Target sequence (ARAD1C33550p): MSTKDKVEQYIKEHKVFIASKSYCPFCKRAKDLLRSLDVEFFAIELDQIPDGAEIQDILEEITKQRTVPNIFINGVHVGGCDDLFKAHDSGKLKELLGQ

Starting binder, a 94-residue minibinder: DPLLDEIERREDEEFVAHRIFEKLEDLIQQPKRFSPELIDRLYELVEKKRDKLKPYEELRKLFESKLEKKIKSPEPEIYRRAFRRFLRLLRRIQ

Computed backbone of the complex, before any changes:
Amino acid sequence: MSTKDKVEQYIKEHKVFIASKSYCPFCKRAKDLLRSLDVEFFAIELDQIPDGAEIQDILEEITKQRTVPNIFINGVHVGGCDDLFKAHDSGKLKELLGQ
Amino acid sequence: DPLLDEIERREDEEFVAHRIFEKLEDLIQQPKRFSPELIDRLYELVEKKRDKLKPYEELRKLFESKLEKKIKSPEPEIYRRAFRRFLRLLRRIQ
């Protein structure tokens, strides 16, 4: 299975998918928000897996965003930490989650 | 490089520090994506913003360890020289 196929599978098969780096406080903030809302997420730590750099390249190609966190909800690209918080504050996050 | 441009403009300590470390991670994992000019620019930017990195001792030590590991690995000498430059720079930030 190609790395591109793996990325597409992550986005498709998880209600919330986060490309993350283990040392990133913006990633922690995004995760903490979702936890506070009792929202389950699937995160991959790009800095801790062998193909993390290739995954990041593919996500950049797909989304035009290289930075982490890089967040998808039900296949829709939300963006980074600021975008997640904006979506929450506006009520869009509930809509994206189907809540 | 738009991310380096933004890092250079910003004064937010947390933003600057962590985006610098993210760019260092990119260099460590994919050094071939960095032209010699981009490596030099990153070096100068880290030096310019070193006061922003002082509070992040744990991250500095993590990245020193990552750089030490790459220096000892079978990498092209051009990249190992870059890793040594950044290792020395991080060690001087205290």

The target site combined an exposed hydrophobic patch (Y23, P25, F26) with charged neighbours (K21, R29, D57, E60, R66) and the backbone of V68. The binder met it mainly with helix 2, the following loop and helix 4. Nothing here was measured: all structures and outcomes are computational predictions.

The first mutant changed binder F to H at position 21 and R to P at position 33. F21 had grazed target Y23, while R33 had formed salt bridges with target D57 and E60. This was a far poorer predicted binder than the start, with no reliable docking. Proline cannot replace those bridges and may have distorted the loop.

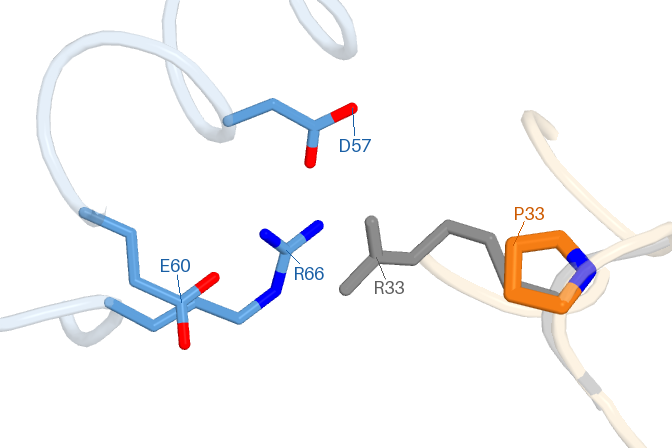
R to P at position 33, overlaid on the earlier pose near target D57, E60 and R66, with the old side chain gray, the new orange and the target blue. These views use one predicted model apiece and draw its polar contacts as dashes; the text goes by what most predictions agree on, which may be fewer bonds.

Next came E to K at positions 22 and 25. Binder E22 had hydrogen-bonded to the backbone of target V68, and E25 had brushed target K21, Y23 and D47. The predicted binder was far poorer and had no dependable placement. Lysine cannot accept that hydrogen bond, and target K21 and R66 may have repelled it.

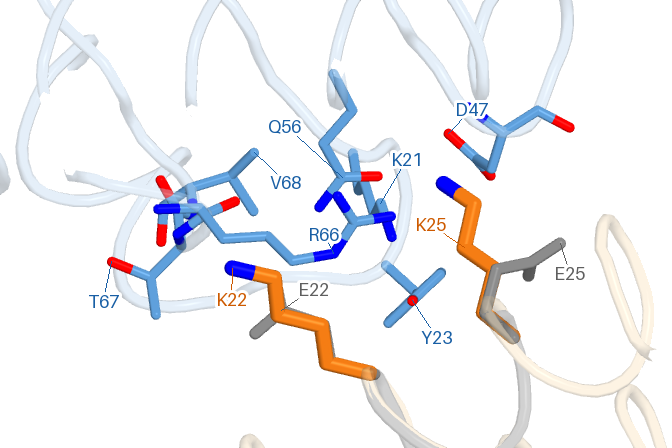
E to K at positions 22 and 25, overlaid on the earlier pose near target K21, Y23, R66 and V68.

Another mutant paired E to D at position 14 with F to V at position 15. Both original residues had rested on target F26, and E14 also reached target P25 and R29. A far poorer predicted binder resulted, its docking uncertain. The shorter side chains probably fell short of the patch.

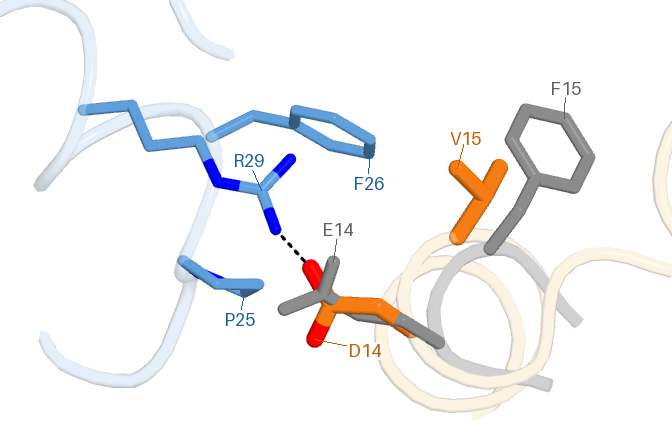
E to D at position 14 and F to V at position 15, with target P25, F26 and R29.

Q to S at position 29, a light contact with target A53, accompanied R to I at position 33, the partner of target D57 and E60. This too was a far poorer predicted binder without a settled pose. Like proline, isoleucine offers those acids no charge, though neither was tested alone.

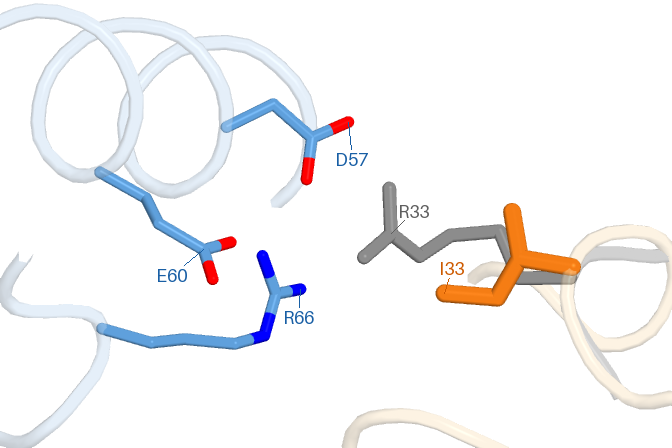
R to I at position 33, with target D57, E60 and R66.

F to M at position 63 replaced a helix 4 ring lying against target Y23. The mutant was neither a better nor a poorer predicted binder, and was not kept. Methionine made no lasting target contact, suggesting that the ring's contact was dispensable at this stage.

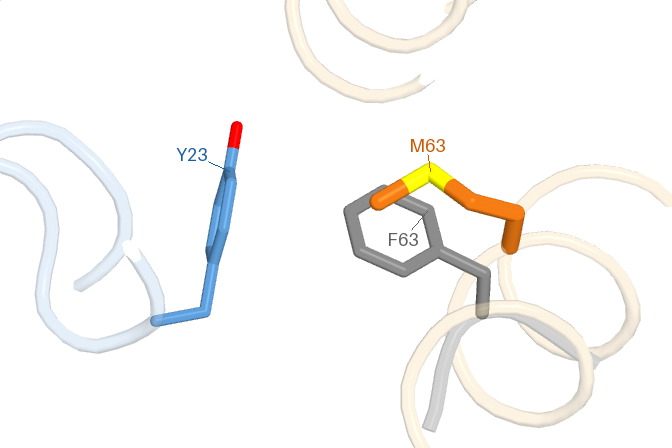
F to M at position 63, with target Y23.

F to Q at position 15 came with Q to R at position 30. Binder F15 had leaned on target F26; Q30 had met target A53 and hydrogen-bonded to target D57 and R66. The pair made a poorer predicted binder that could not be placed with confidence. Lost hydrophobic contact or repulsion from target R66 could be responsible.

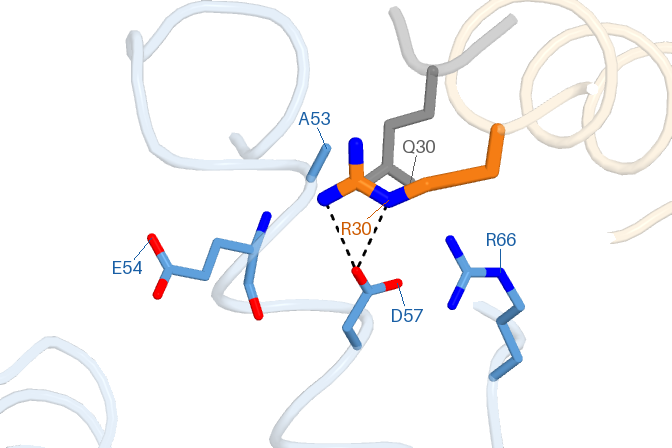
Q to R at position 30, with target A53, E54, D57 and R66.

Then came H to F at position 18 and E to D at position 25. Binder H18 had sat against target P25, and E25 only skimmed the target. This better predicted binder became the running best. F18 spread across target Y23, P25 and F26, while D25 formed a salt bridge with target K21 and both hydrogen-bonded to and pressed against Y23. A nonpolar ring plausibly suited the patch, and the shorter acid seemed better placed, but the credit cannot be divided.

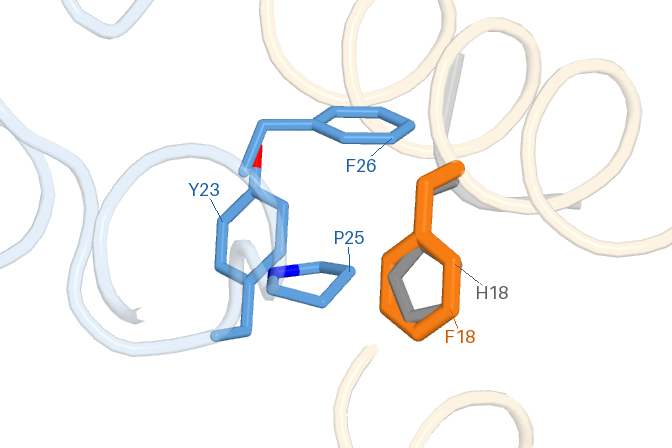
H to F at position 18, with target Y23, P25 and F26.

L to V at position 62 altered a helix 4 residue with no persistent target contact. Out came a poorer predicted binder than the running best. Valine made no such contact either, so the interface offers no explanation.

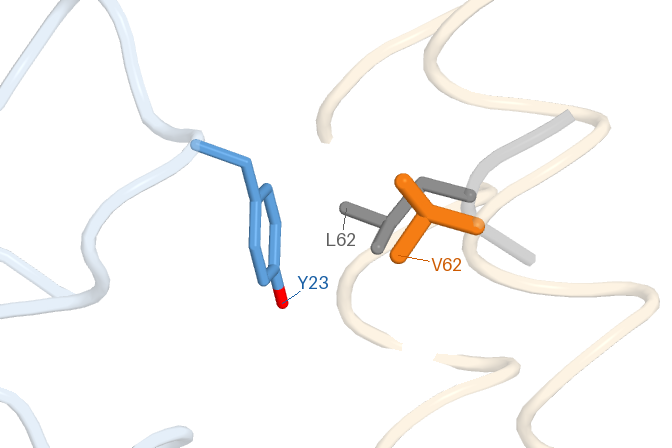
L to V at position 62, with target Y23.

D to N at position 25 was combined with Q to N at position 29. Binder D25 had engaged target K21 and Y23, and Q29 now lay against target A53. The mutant was a far poorer predicted binder. Both asparagines made only glancing contact, and binder D26 stopped packing against target R66. Removing the charge facing K21 is a likely contributor.

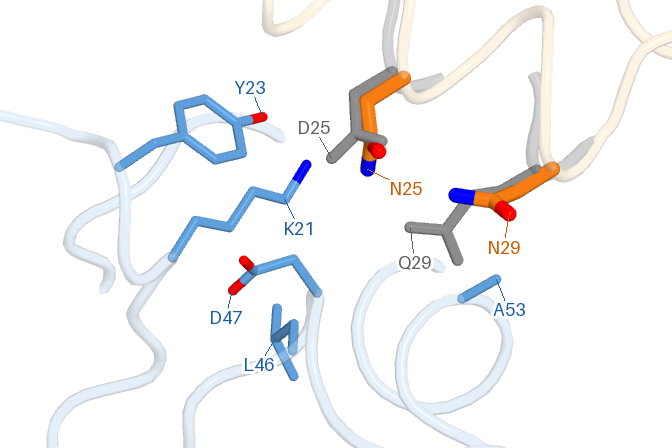
D to N at position 25 and Q to N at position 29, with target K21, Y23 and A53.

L to V at position 59 trimmed a helix 4 side chain resting on target Y23. It gave a better predicted binder and was carried forward. Valine still met Y23, so the contacts leave the gain unexplained; perhaps the smaller group fitted more comfortably.

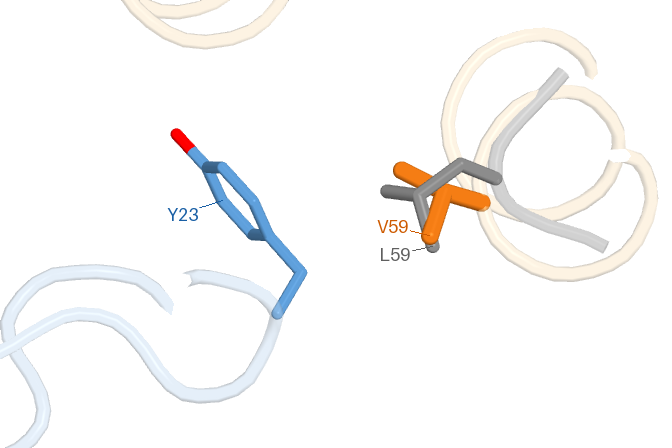
L to V at position 59, with target Y23.

F to V at position 18 arrived with Q to N at position 30. Binder F18 had covered the hydrophobic patch, and Q30 had linked target D57 and R66. Together they produced a far poorer predicted binder. V18 kept target P25 and F26 but missed Y23, and N30 only brushed D57. Binder D25 also lost its hydrogen bond to target Y23, and binder R33 its bridge to target E60. Both replacements were probably too short.

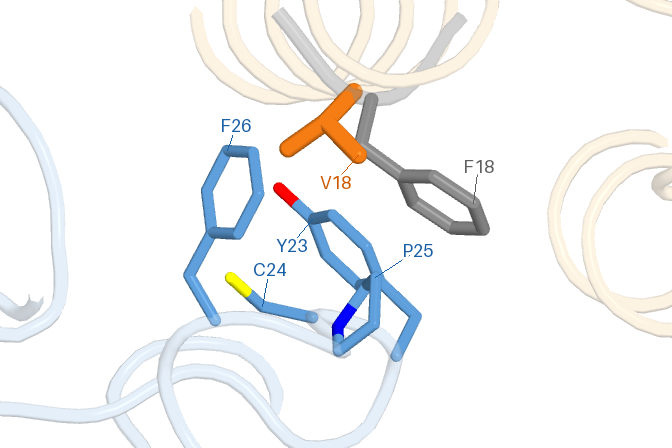
F to V at position 18, with target Y23, C24, P25 and F26.

I to R at position 78 changed a helix 5 residue lying away from the target. The predicted binder was about as good, and the running best stood. Arginine likewise stayed clear of the interface.

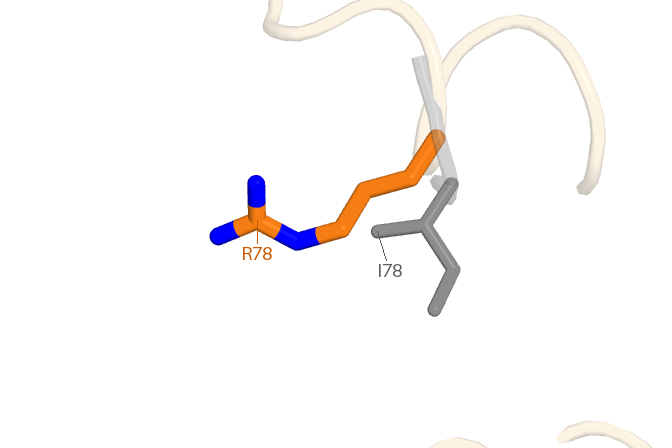
I to R at position 78, with no target residue close enough to draw.

The next mutations were D to E at position 26 and Q to M at position 30. Binder D26 had formed a salt bridge with target R66, which Q30 hydrogen-bonded along with target D57. This proved a far poorer predicted binder. E26 scarcely reached R66, and M30 retained only target A53. Binder K66 gained bonds to target D47, but binder R19 lost target V68 and binder R33 lost target E60. Disrupting the polar network may have shifted the whole helix.

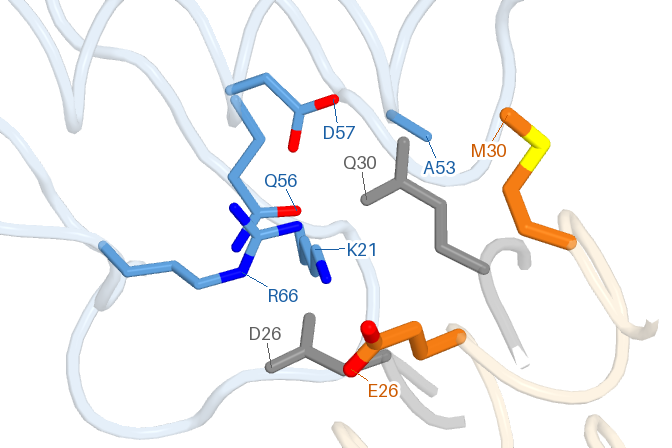
D to E at position 26 and Q to M at position 30, with target A53, D57 and R66.

F to Y at position 63 added a hydroxyl to the binder ring beside target Y23. That alone made a far poorer predicted binder. Y63 hydrogen-bonded to Y23, while binder D25 lost both its hydrogen bond and its packing there. Since methionine had been tolerated earlier, the likely problem was the hydroxyl competing with D25.

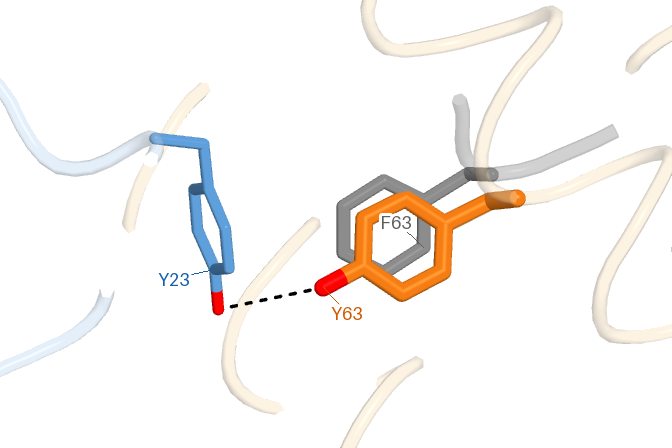
F to Y at position 63, with target Y23.

E to D at position 14 returned, now with F to L at position 15. Binder E14 had reached target P25, F26 and R29, whereas F15 by now only grazed F26. Again the predicted binder was far poorer. L15 settled against F26, but D14 lost the R29 salt bridge and merely brushed P25. Both mutants with this aspartate suggest that glutamate's length mattered.

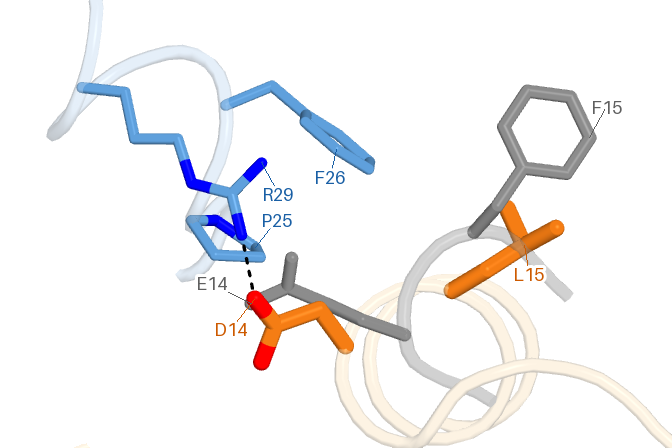
E to D at position 14 and F to L at position 15, with target P25, F26 and R29.

Q to E at position 29 was joined by E to K at position 47. Binder Q29 had been skimming target A53, and E47, in helix 3, had no regular target contact. The result was a better predicted binder and the new running best. E29 still only skimmed A53 and K47 stayed off the interface, leaving no evident reason for the gain.

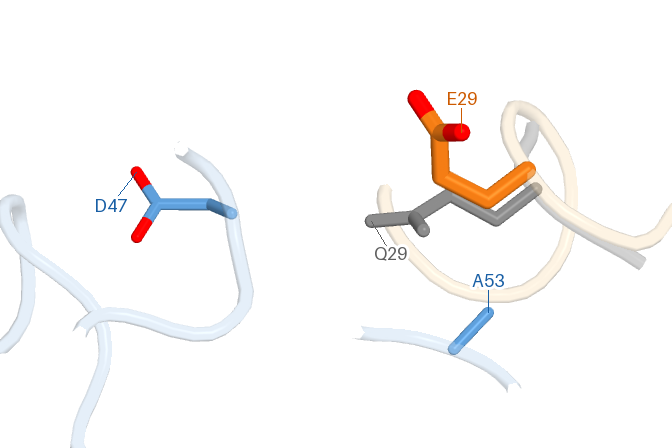
Q to E at position 29, with target D47 and A53.

R to P at position 19 was paired with E to D at position 22. Binder R19 had lain against target F26 and T67 and hydrogen-bonded to the V68 backbone, while E22 now made only light contacts nearby. It was a far poorer predicted binder, with no trustworthy docking. Proline removes arginine's reach and probably disrupted helix 2.

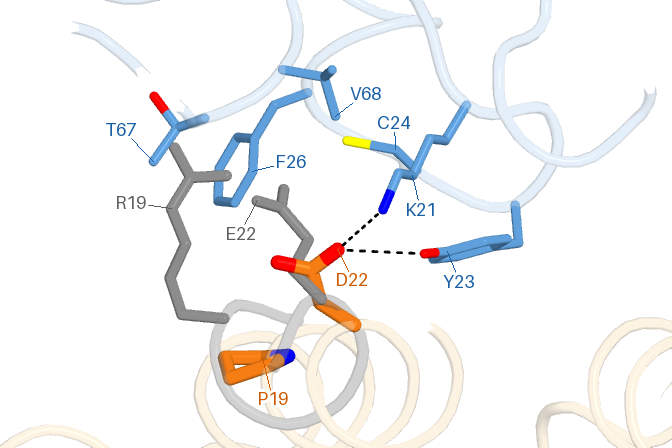
R to P at position 19 and E to D at position 22, with target Y23, F26, T67 and V68.

The overall best carried H to F at position 18, E to D at position 25, Q to E at position 29, E to K at position 47 and L to V at position 59. It was a far better predicted binder than the start, with a confidently modelled interface.

Final sequence: DPLLDEIERREDEEFVAFRIFEKLDDLIEQPKRFSPELIDRLYELVKKKRDKLKPYEEVRKLFESKLEKKIKSPEPEIYRRAFRRFLRLLRRIQ

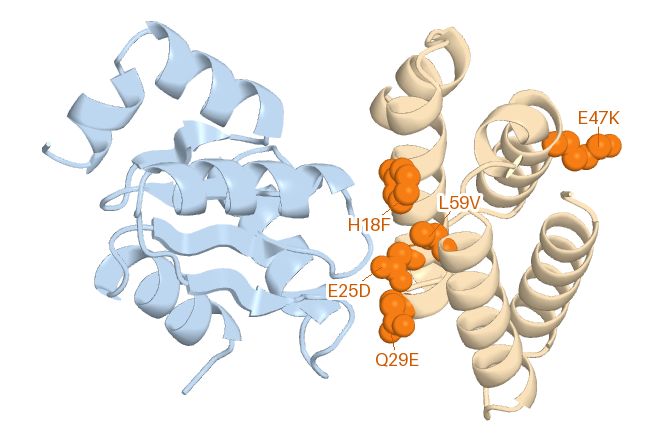
The final complex, with the target pale blue, the binder pale orange and side chains that differ from the start as orange spheres.

For this target, the predictions favor a large nonpolar ring at binder position 18 over target Y23, P25 and F26, with helix 4 residues V59, L62 and F63 gathered around Y23. They favor precisely sized binder acids: E14 for target R29, D25 for target K21 and Y23, and D26 for target R66. Binder R19 reaches the target's V68 backbone, binder Q30 links target D57 and R66, and binder R33 pairs with target D57 and E60. Most of these preferences rest on paired mutations, so individual contributions remain uncertain.

The predictions argue against shortening binder residues 14, 18 or 30, removing the charges at 25 or 33, placing lysines at 22 and 25, and putting proline in helix 2. They also disfavor valine at binder position 62 and tyrosine at 63, where a new hydrogen bond appeared to displace a more useful one.